The target is a DUF393 domain-containing protein from a Flavobacteriaceae bacterium, and the binder is a 113-residue nanobody (VHH). Every structure and outcome here comes from computation rather than measurement.

Target sequence: MNKVYYDDKCVVCHSGITYLKKKHPKSNIEFFEISRLDDPIPYSKAIIGEFETNKFKGFDTIIILLRKLGYKKLSVIIGIPVLKQFFSILYYIFAQLIRPLLPKREV

Starting binder: DVQLQASGGGSVQAGGSLRLSCVASQNISSFEAIGWYRQVPGSQRERVALIYDGGNLYAGSVEGRFTISRDNAKNSIYLQMNNLKPEDSAVYYCRAYYDGYYWGQGTQVTVSS

The predicted pose of the binder on its target:
């Protein structure tokens, strides 16, 4: 049971997930466009991952997603504590400050 | 707490229009999300329209016919419903998210063929 919820009205987010879906068509990960949800609010601030029974948010979701898609060396490198903290801050800046200013896709 | 008062429902012929209003007890500019839901007896409430950080969302069945809007000066949220169909008949509820979810009382919309 592996689920990823993402902002499909964001061009950057949609493009990134679309690329990963095309490169990994046999993955056991379901990707959910939050614009299709009855209530997108719990998923609207950052990418959310439900992997097995655990929920993850933001850059933590990105690390686990990449590992499950086969990017093992990359996921280890970006998971090193100093680097993880650095990229978590960068992701936070993107998700909270930059993403709201980007043009929205029509769905 | 947040109190929401919905109004503007009524009976209309198919193809007609109605405008629902929802007045909040506090400044709606502080709300993280505001939307309209509807419920047909025996079914769960479904999202009709929503304003939130990701922009405006509409149910597929109402896209192009319904428009959600807000007027911060009047603390009001509106749902303009055009080209109404009998399947749009339901009790309509406004909902806000501020520090939790808050619901207004329902307003009945009935569309006859």
């Amino acid at each position: 049971m592996n689920k990823v919820y993402y902002d499909d009205k964001c061009v950057v987010c949609h493009s990134g997930i679309t690329y990963l879906k095309k490169k990994h068509p046999k993955s056991n990960i379901e990707f959910f466009e939050i614009s299709r949800l009855d209530d997108p609010i719990p998923y609207s601030k950052a990418i959310i991952g439900e992997f097995e029974t655990n929920k993850f948010k933001g850059f933590d979701t990105i690390i686990i997603l990449l590992r499950k898609l086969g990017y093992k060396k990359l996921s280890v490198i970006i998971g090193i504590p100093v680097l993880k903290q650095f990229f978590s801050i960068l992701y936070y800046i993107f998700a909270q400050l930059i993403r709201p200013l980007l043009p929205k896709r029509e769905v | 707490d947040v109190q929401l008062q919905a109004s503007g429902g009524g009976s209309v012929q198919a193809g007609g229009s109605l405008r629902l209003s929802c007045v909040a007890s506090q400044n709606i500019s502080s709300f993280e999300a505001i939307g309209w839901y509807r419920q047909v007896p025996g079914s769960q409430r479904e999202r009709v329209a929503l304003i939130y950080d990701g922009g405006n969302l509409y149910a597929g069945s109402v896209e192009g016919r319904f428009t959600i809007s807000r007027d911060n000066a009047k603390n009001s949220i509106y749902l303009q419903m055009n080209n109404l169909k009998p399947e749009d008949s339901a009790v309509y509820y406004c909902r806000a998210y501020y520090d939790g979810y808050y619901w207004g009382q329902g307003t009945q919309v009935t569309v006859s063929s």

Numbering runs sequentially along each chain, not by an antibody scheme. The site centres on a target loop, Leu37 to Pro40, that carries the acidic Asp38 and Asp39. Flanking helices supply Ser35, Ile41 and Ser44, with Lys9 and Lys45 nearby.

The starting binder's framework residues Tyr37 and Arg47 hydrogen-bond to the target backbone. Its CDR1 loop meets Ile41 and Lys45, CDR2 covers Pro40, and CDR3 engages Asp39 and Ile41. Each mutant is built on, and compared with, the best design so far, called the template.

## Mutant 1: D53E and G55S

With D53E and G55S introduced, predicted affinity rises sharply. In CDR2, Asp53 forms a salt bridge with target Lys45. The longer Glu53 instead pairs with target Lys104, rests against Lys9 and hydrogen-bonds to it through its own backbone, although it also approaches the like-charged Asp7. Ser55 adds a hydrogen bond to Lys9 where glycine has no lasting contact.

Binder Tyr52 also settles against Lys9, while Arg47 and Asn56 each lose a backbone hydrogen bond. Fuller engagement of Lys9 plausibly explains the gain, though neither mutation can be credited alone. Both enter the template.

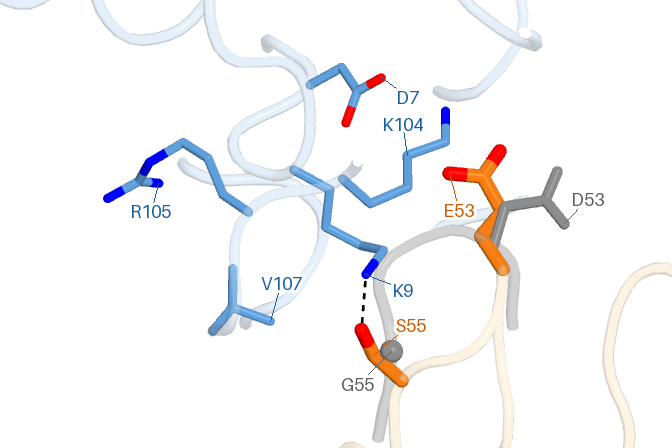
D53E and G55S near target Asp7, Lys9 and Lys104, with the old binder laid onto the new pose (old side chains gray, new ones orange, target residues blue). Only one of the repeated predictions is pictured each time, with dashes for its possible hydrogen bonds; the text goes by what most predictions agree on, which may be fewer bonds.

## Mutant 2: L50I and Y101R

The sequence containing L50I and Y101R is predicted to bind far more loosely. In the template, CDR2's Leu50 lies against target Pro40, while CDR3's Tyr101 hydrogen-bonds to target Asp39 and covers both it and Ile41. The mutant cannot be placed reliably, so its contacts are unknown. Arginine might seem suited to an aspartate, but it may be a poor substitute for the ring's packing. The template stays.

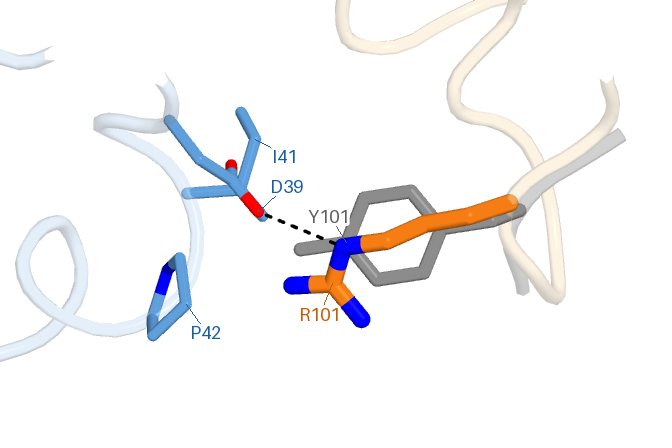
Y101R beside target Asp39, Ile41 and Pro42.

## Mutant 3: Y52I and E53W

In predicted binding, the Y52I and E53W variant is severely impaired. Binder Tyr52 spans target Lys9, Pro40 and Ile41, and Glu53 engages Lys9 and Lys104. No dependable complex emerges after these CDR2 changes. Isoleucine probably lacks the ring's reach, while tryptophan adds bulk and removes a charge beside two lysines. Neither is kept.

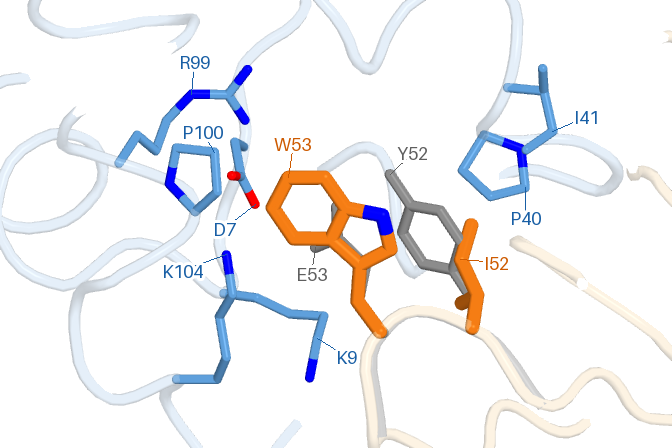
Y52I and E53W laid onto the template's pose, near target Lys9, Pro40, Ile41 and Lys104.

## Mutant 4: L57K and Y101K

Owing to L57K and Y101K, the modelled complex weakens greatly. Lysines replace CDR2's Leu57, which leans on target Ser35, and Tyr101 over target Asp39 and Ile41. The new arrangement is uncertain, but flexible, charged chains may be costly to bury at these packing positions. Both are dropped.

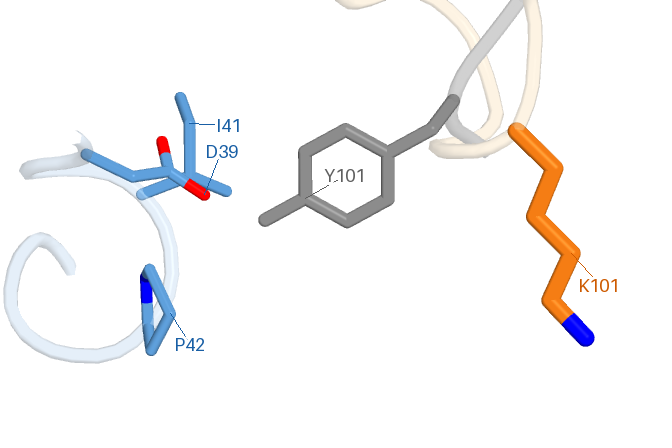
Y101K laid onto the template's pose, beside target Asp39, Ile41 and Pro42.

## Mutant 5: S29Y and E32Q

With S29Y and E32Q introduced, computed affinity rises. In CDR1, neither Ser29 nor Tyr29 touches the target consistently. Gln32 keeps glutamate's packing against target Ile41 and its hydrogen bond to Ser44, but gives up a salt bridge to Lys45. Binder Glu53 also no longer sits close to target Asp7. Eased repulsion may help, though the contacts do not clearly explain the gain. Both mutations join the template.

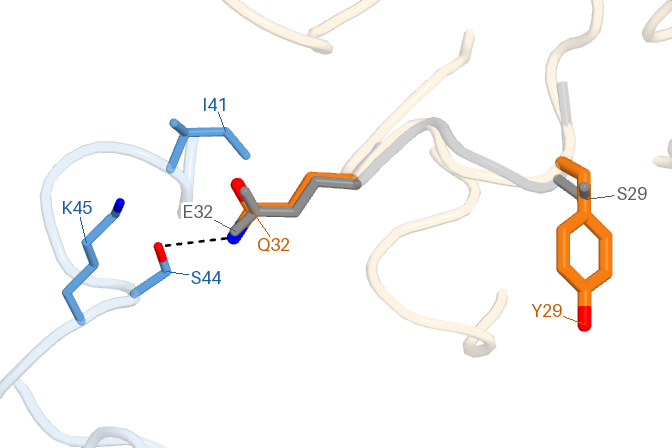
S29Y and E32Q with target Ile41, Ser44 and Lys45.

## Mutant 6: Y52V and L57M

The sequence containing Y52V and L57M is expected to bind much more loosely. The template's Tyr52 contacts target Lys9, Pro40, Ile41 and Ser44, and Leu57 meets Ser35. The mutant has no trustworthy placement. Valine seems too small to cover that patch, although the more flexible methionine may share the blame. The template is unchanged.

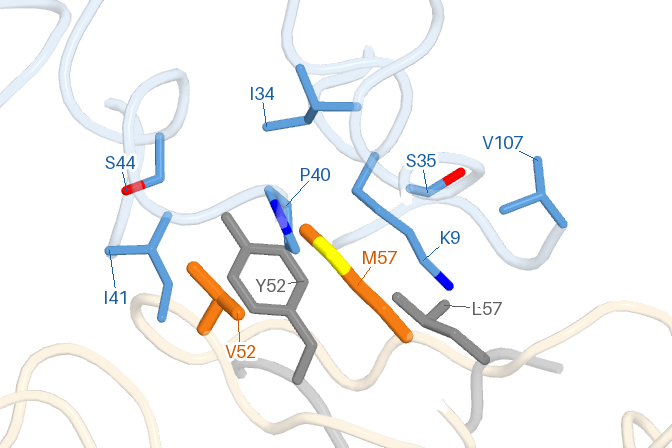
Y52V and L57M near target Lys9, Ser35, Pro40, Ile41 and Ser44.

## Mutant 7: Y52F and Y97W

Binding-wise, the Y52F and Y97W variant is predicted to be badly impaired. Phe52 retains tyrosine's packing and adds target Ile34, but loses the backbone hydrogen bond to Lys9. In CDR3, Trp97 keeps Tyr97's contact with target Ile41 and adds packing and a hydrogen bond at Asp39.

Elsewhere in the binder, Ser55 loses its hydrogen bond to Lys9, Tyr101 leaves Ile41, and Glu53 pairs with Lys9 while nearing target Asp7 again. The added contacts apparently fail to offset these disturbances, and the mutant is set aside.

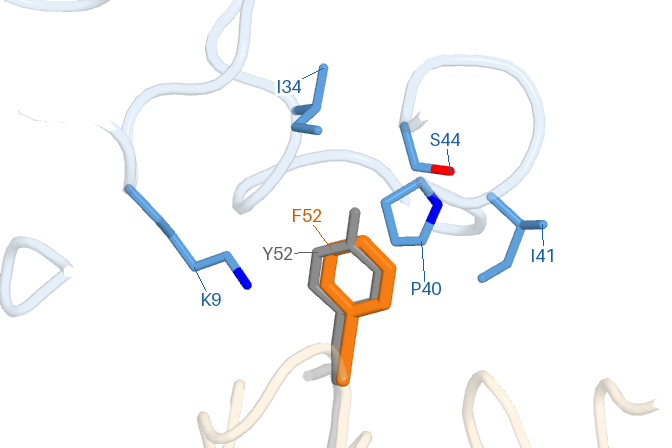
Y52F among target Lys9, Ile34, Pro40, Ile41 and Ser44.

## Mutant 8: Y52H and Y97F

Owing to Y52H and Y97F, the predicted complex weakens markedly. His52 gains a hydrogen bond to target Lys9, but its packing shrinks to Pro40 alone. Phe97 rests on target Ile41 as tyrosine does. Binder Gln32 loses Ile41 and Ser44, and Glu53 trades its backbone bond to Lys9 for a salt bridge, close to target Asp7. Reduced coverage of the helix is a plausible cause. Neither mutation is retained.

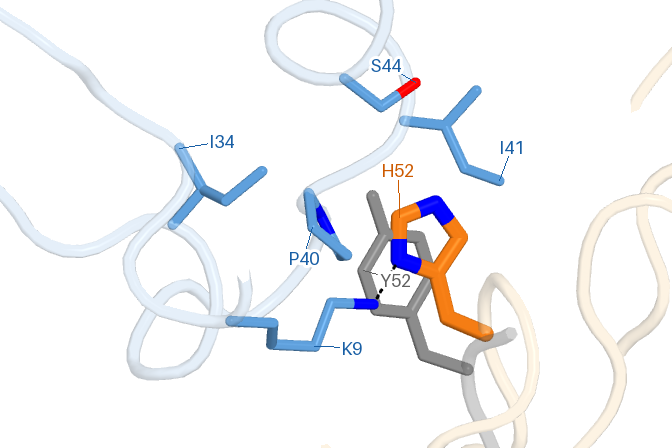
Y52H among target Lys9, Ile34, Pro40, Ile41 and Ser44.

## Mutant 9: A33P and R95K

With A33P and R95K introduced, predicted affinity falls steeply. CDR1's Ala33 only grazes target Ile41, whereas CDR3's Arg95 forms a salt bridge with target Asp39. The mutant's binding geometry is unresolved. Lysine preserves the charge but not arginine's forked hydrogen-bonding group, and proline may distort the backbone. The template stands.

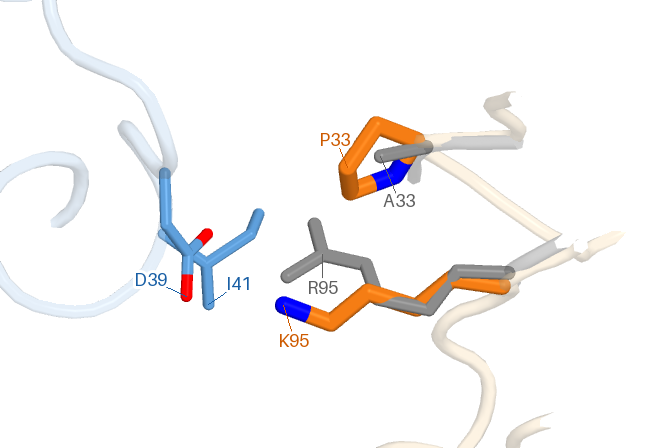
A33P and R95K beside target Asp39 and Ile41.

## Mutant 10: L50A and E53W

The sequence containing L50A and E53W is computed to bind far less tightly. Binder Leu50 covers target Pro40, while Glu53, in the current template, holds only its backbone bond to Lys9. No reliable complex shows what replaces these contacts. Alanine could leave a gap, and tryptophan could crowd its neighbours. Both are discarded.

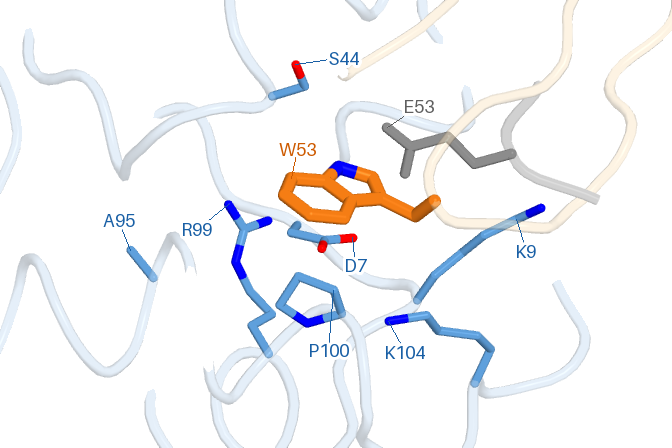
E53W near target Asp7, Lys9, Arg99, Pro100 and Lys104.

## Mutant 11: Q32Y and S55W

In modelled binding, the Q32Y and S55W variant is heavily impaired. Binder Gln32 and Ser55 hydrogen-bond to target Ser44 and Lys9, respectively. With large aromatics in their places, the binder finds no convincing position, perhaps because these polar contacts leave little spare room. The template is kept.

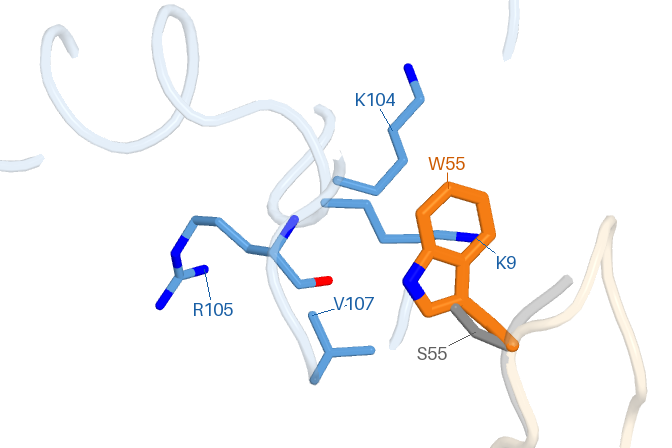
S55W laid onto the template's pose, near target Lys9, Lys104, Arg105 and Val107.

## Mutant 12: L50P and Y101F

Owing to L50P and Y101F, the complex is expected to weaken greatly. Phe101 lacks the hydroxyl that tyrosine offers target Asp39. Proline replaces the leucine against target Pro40 and may disrupt the binder's local backbone. The structure is too uncertain to separate these effects, and neither mutation goes forward.

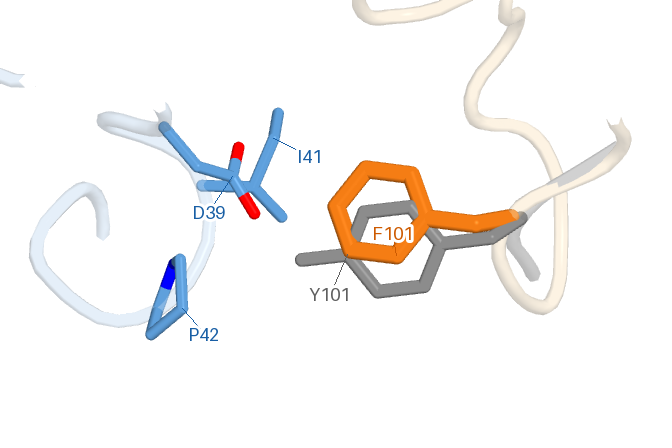
Y101F laid onto the template's pose, beside target Asp39, Ile41 and Pro42.

## Mutant 13: L50G and E53D

With L50G and E53D introduced, computed affinity drops sharply. Gly50 loses leucine's contact with target Pro40, and binder Tyr52 slips off Lys9 and Ile41. Asp53 keeps the backbone bond to Lys9 and gains packing and a salt bridge with target Lys104, but sits near Asp7. Lost nonpolar packing, perhaps with added repulsion, seems to outweigh the new charge pair. The template remains.

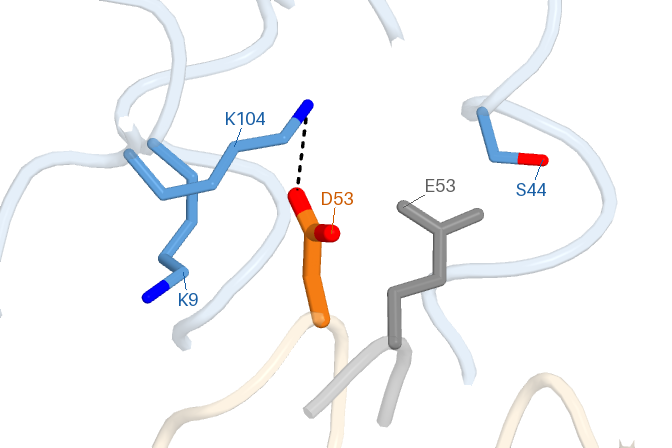
E53D with target Lys9, Ser44 and Lys104.

## Mutant 14: Y52T and Y101R

The sequence containing Y52T and Y101R is predicted to bind much more weakly. It removes two binder rings that meet target Ile41, one also covering Pro40 and the other Asp39. No credible arrangement results, probably because neither short threonine nor charged arginine reproduces that broad packing. Both are left behind.

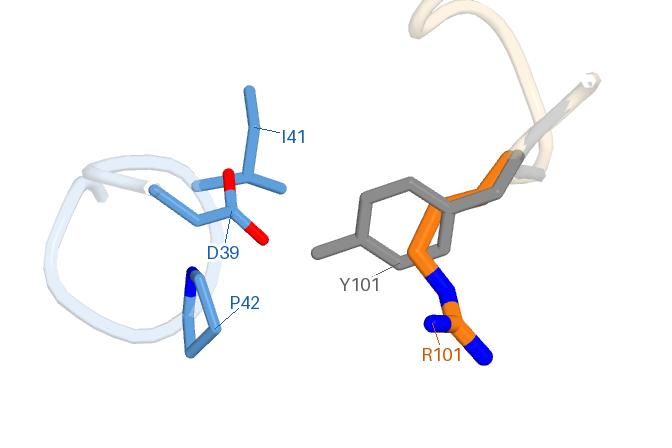
Y101R laid onto the template's pose, beside target Asp39, Ile41 and Pro42.

## Mutant 15: L50I and Y98K

Binding-wise, the L50I and Y98K variant is predicted to be improved. Ile50 sits against target Pro40 as leucine does, and CDR3 position 98 makes no persistent contact as either tyrosine or lysine. The contacts therefore do not explain the gain. Since L50I is tolerated here, Y101R becomes the likelier culprit in mutant 2, although the backgrounds differ. L50I and Y98K both enter the template.

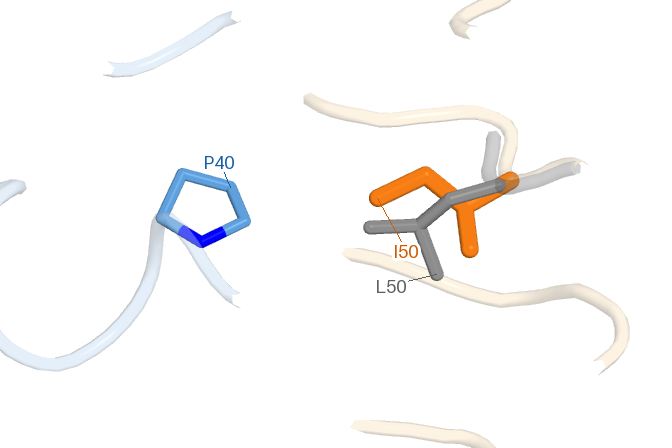
L50I beside target Pro40.

## Mutant 16: Y52D and Y97T

Owing to Y52D and Y97T, the computed complex weakens severely. Binder Tyr52 and Tyr97 both lie against target Ile41, and Tyr52 also covers Lys9 and Pro40. Their replacements yield no reliable placement. Short polar side chains probably leave this patch uncovered, and aspartate would bring a charge to a largely nonpolar surface. Neither is adopted.

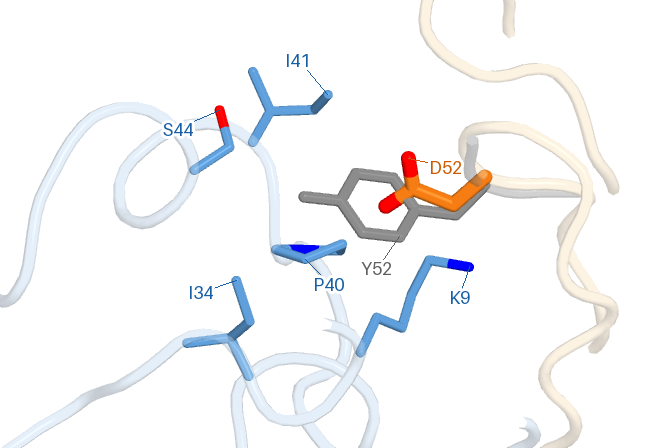
Y52D laid onto the template's pose, among target Lys9, Pro40, Ile41 and Ser44.

## What the target asks of a binder

The best design is mutant 15, carrying S29Y, E32Q, L50I, D53E, G55S and Y98K. Its interface is modelled with confidence, and its predicted binding is far better than the starting binder's.

Final sequence: DVQLQASGGGSVQAGGSLRLSCVASQNIYSFQAIGWYRQVPGSQRERVAIIYEGSNLYAGSVEGRFTISRDNAKNSIYLQMNNLKPEDSAVYYCRAYKDGYYWGQGTQVTVSS

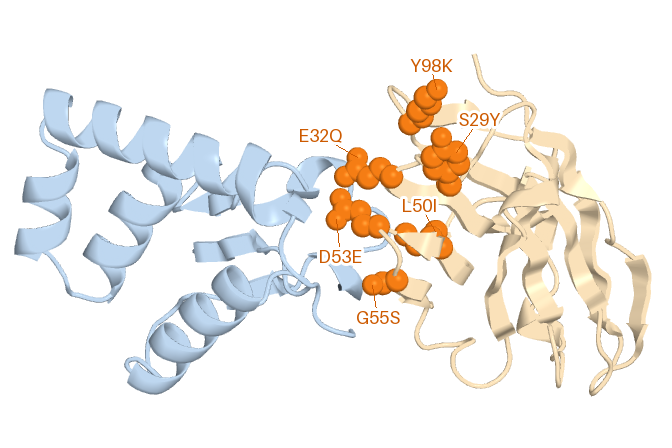
The whole final complex, with the target pale blue, the binder pale orange and side chains that differ from the start as orange spheres.

The predictions favor broad packing over target Pro40 and Ile41, from a branched hydrophobic residue at binder position 50 and tyrosines at 52, 97 and 101. Around this core, binder Arg95 and Tyr101 hold Asp39, Tyr37 and Arg47 bond to the target backbone, and Leu57 covers Ser35. Modestly sized polar residues suit the edges: binder Gln32 at Ser44, and Glu53 and Ser55 at Lys9.

Because the mutations come in pairs, rules for single positions remain inferences. With that caution, the predictions argue against replacing binder Tyr52, even with another ring, putting a tiny residue or proline at 50, placing bulky aromatics at 32, 53 or 55, and trading Tyr101 for a positive charge simply because an aspartate lies opposite.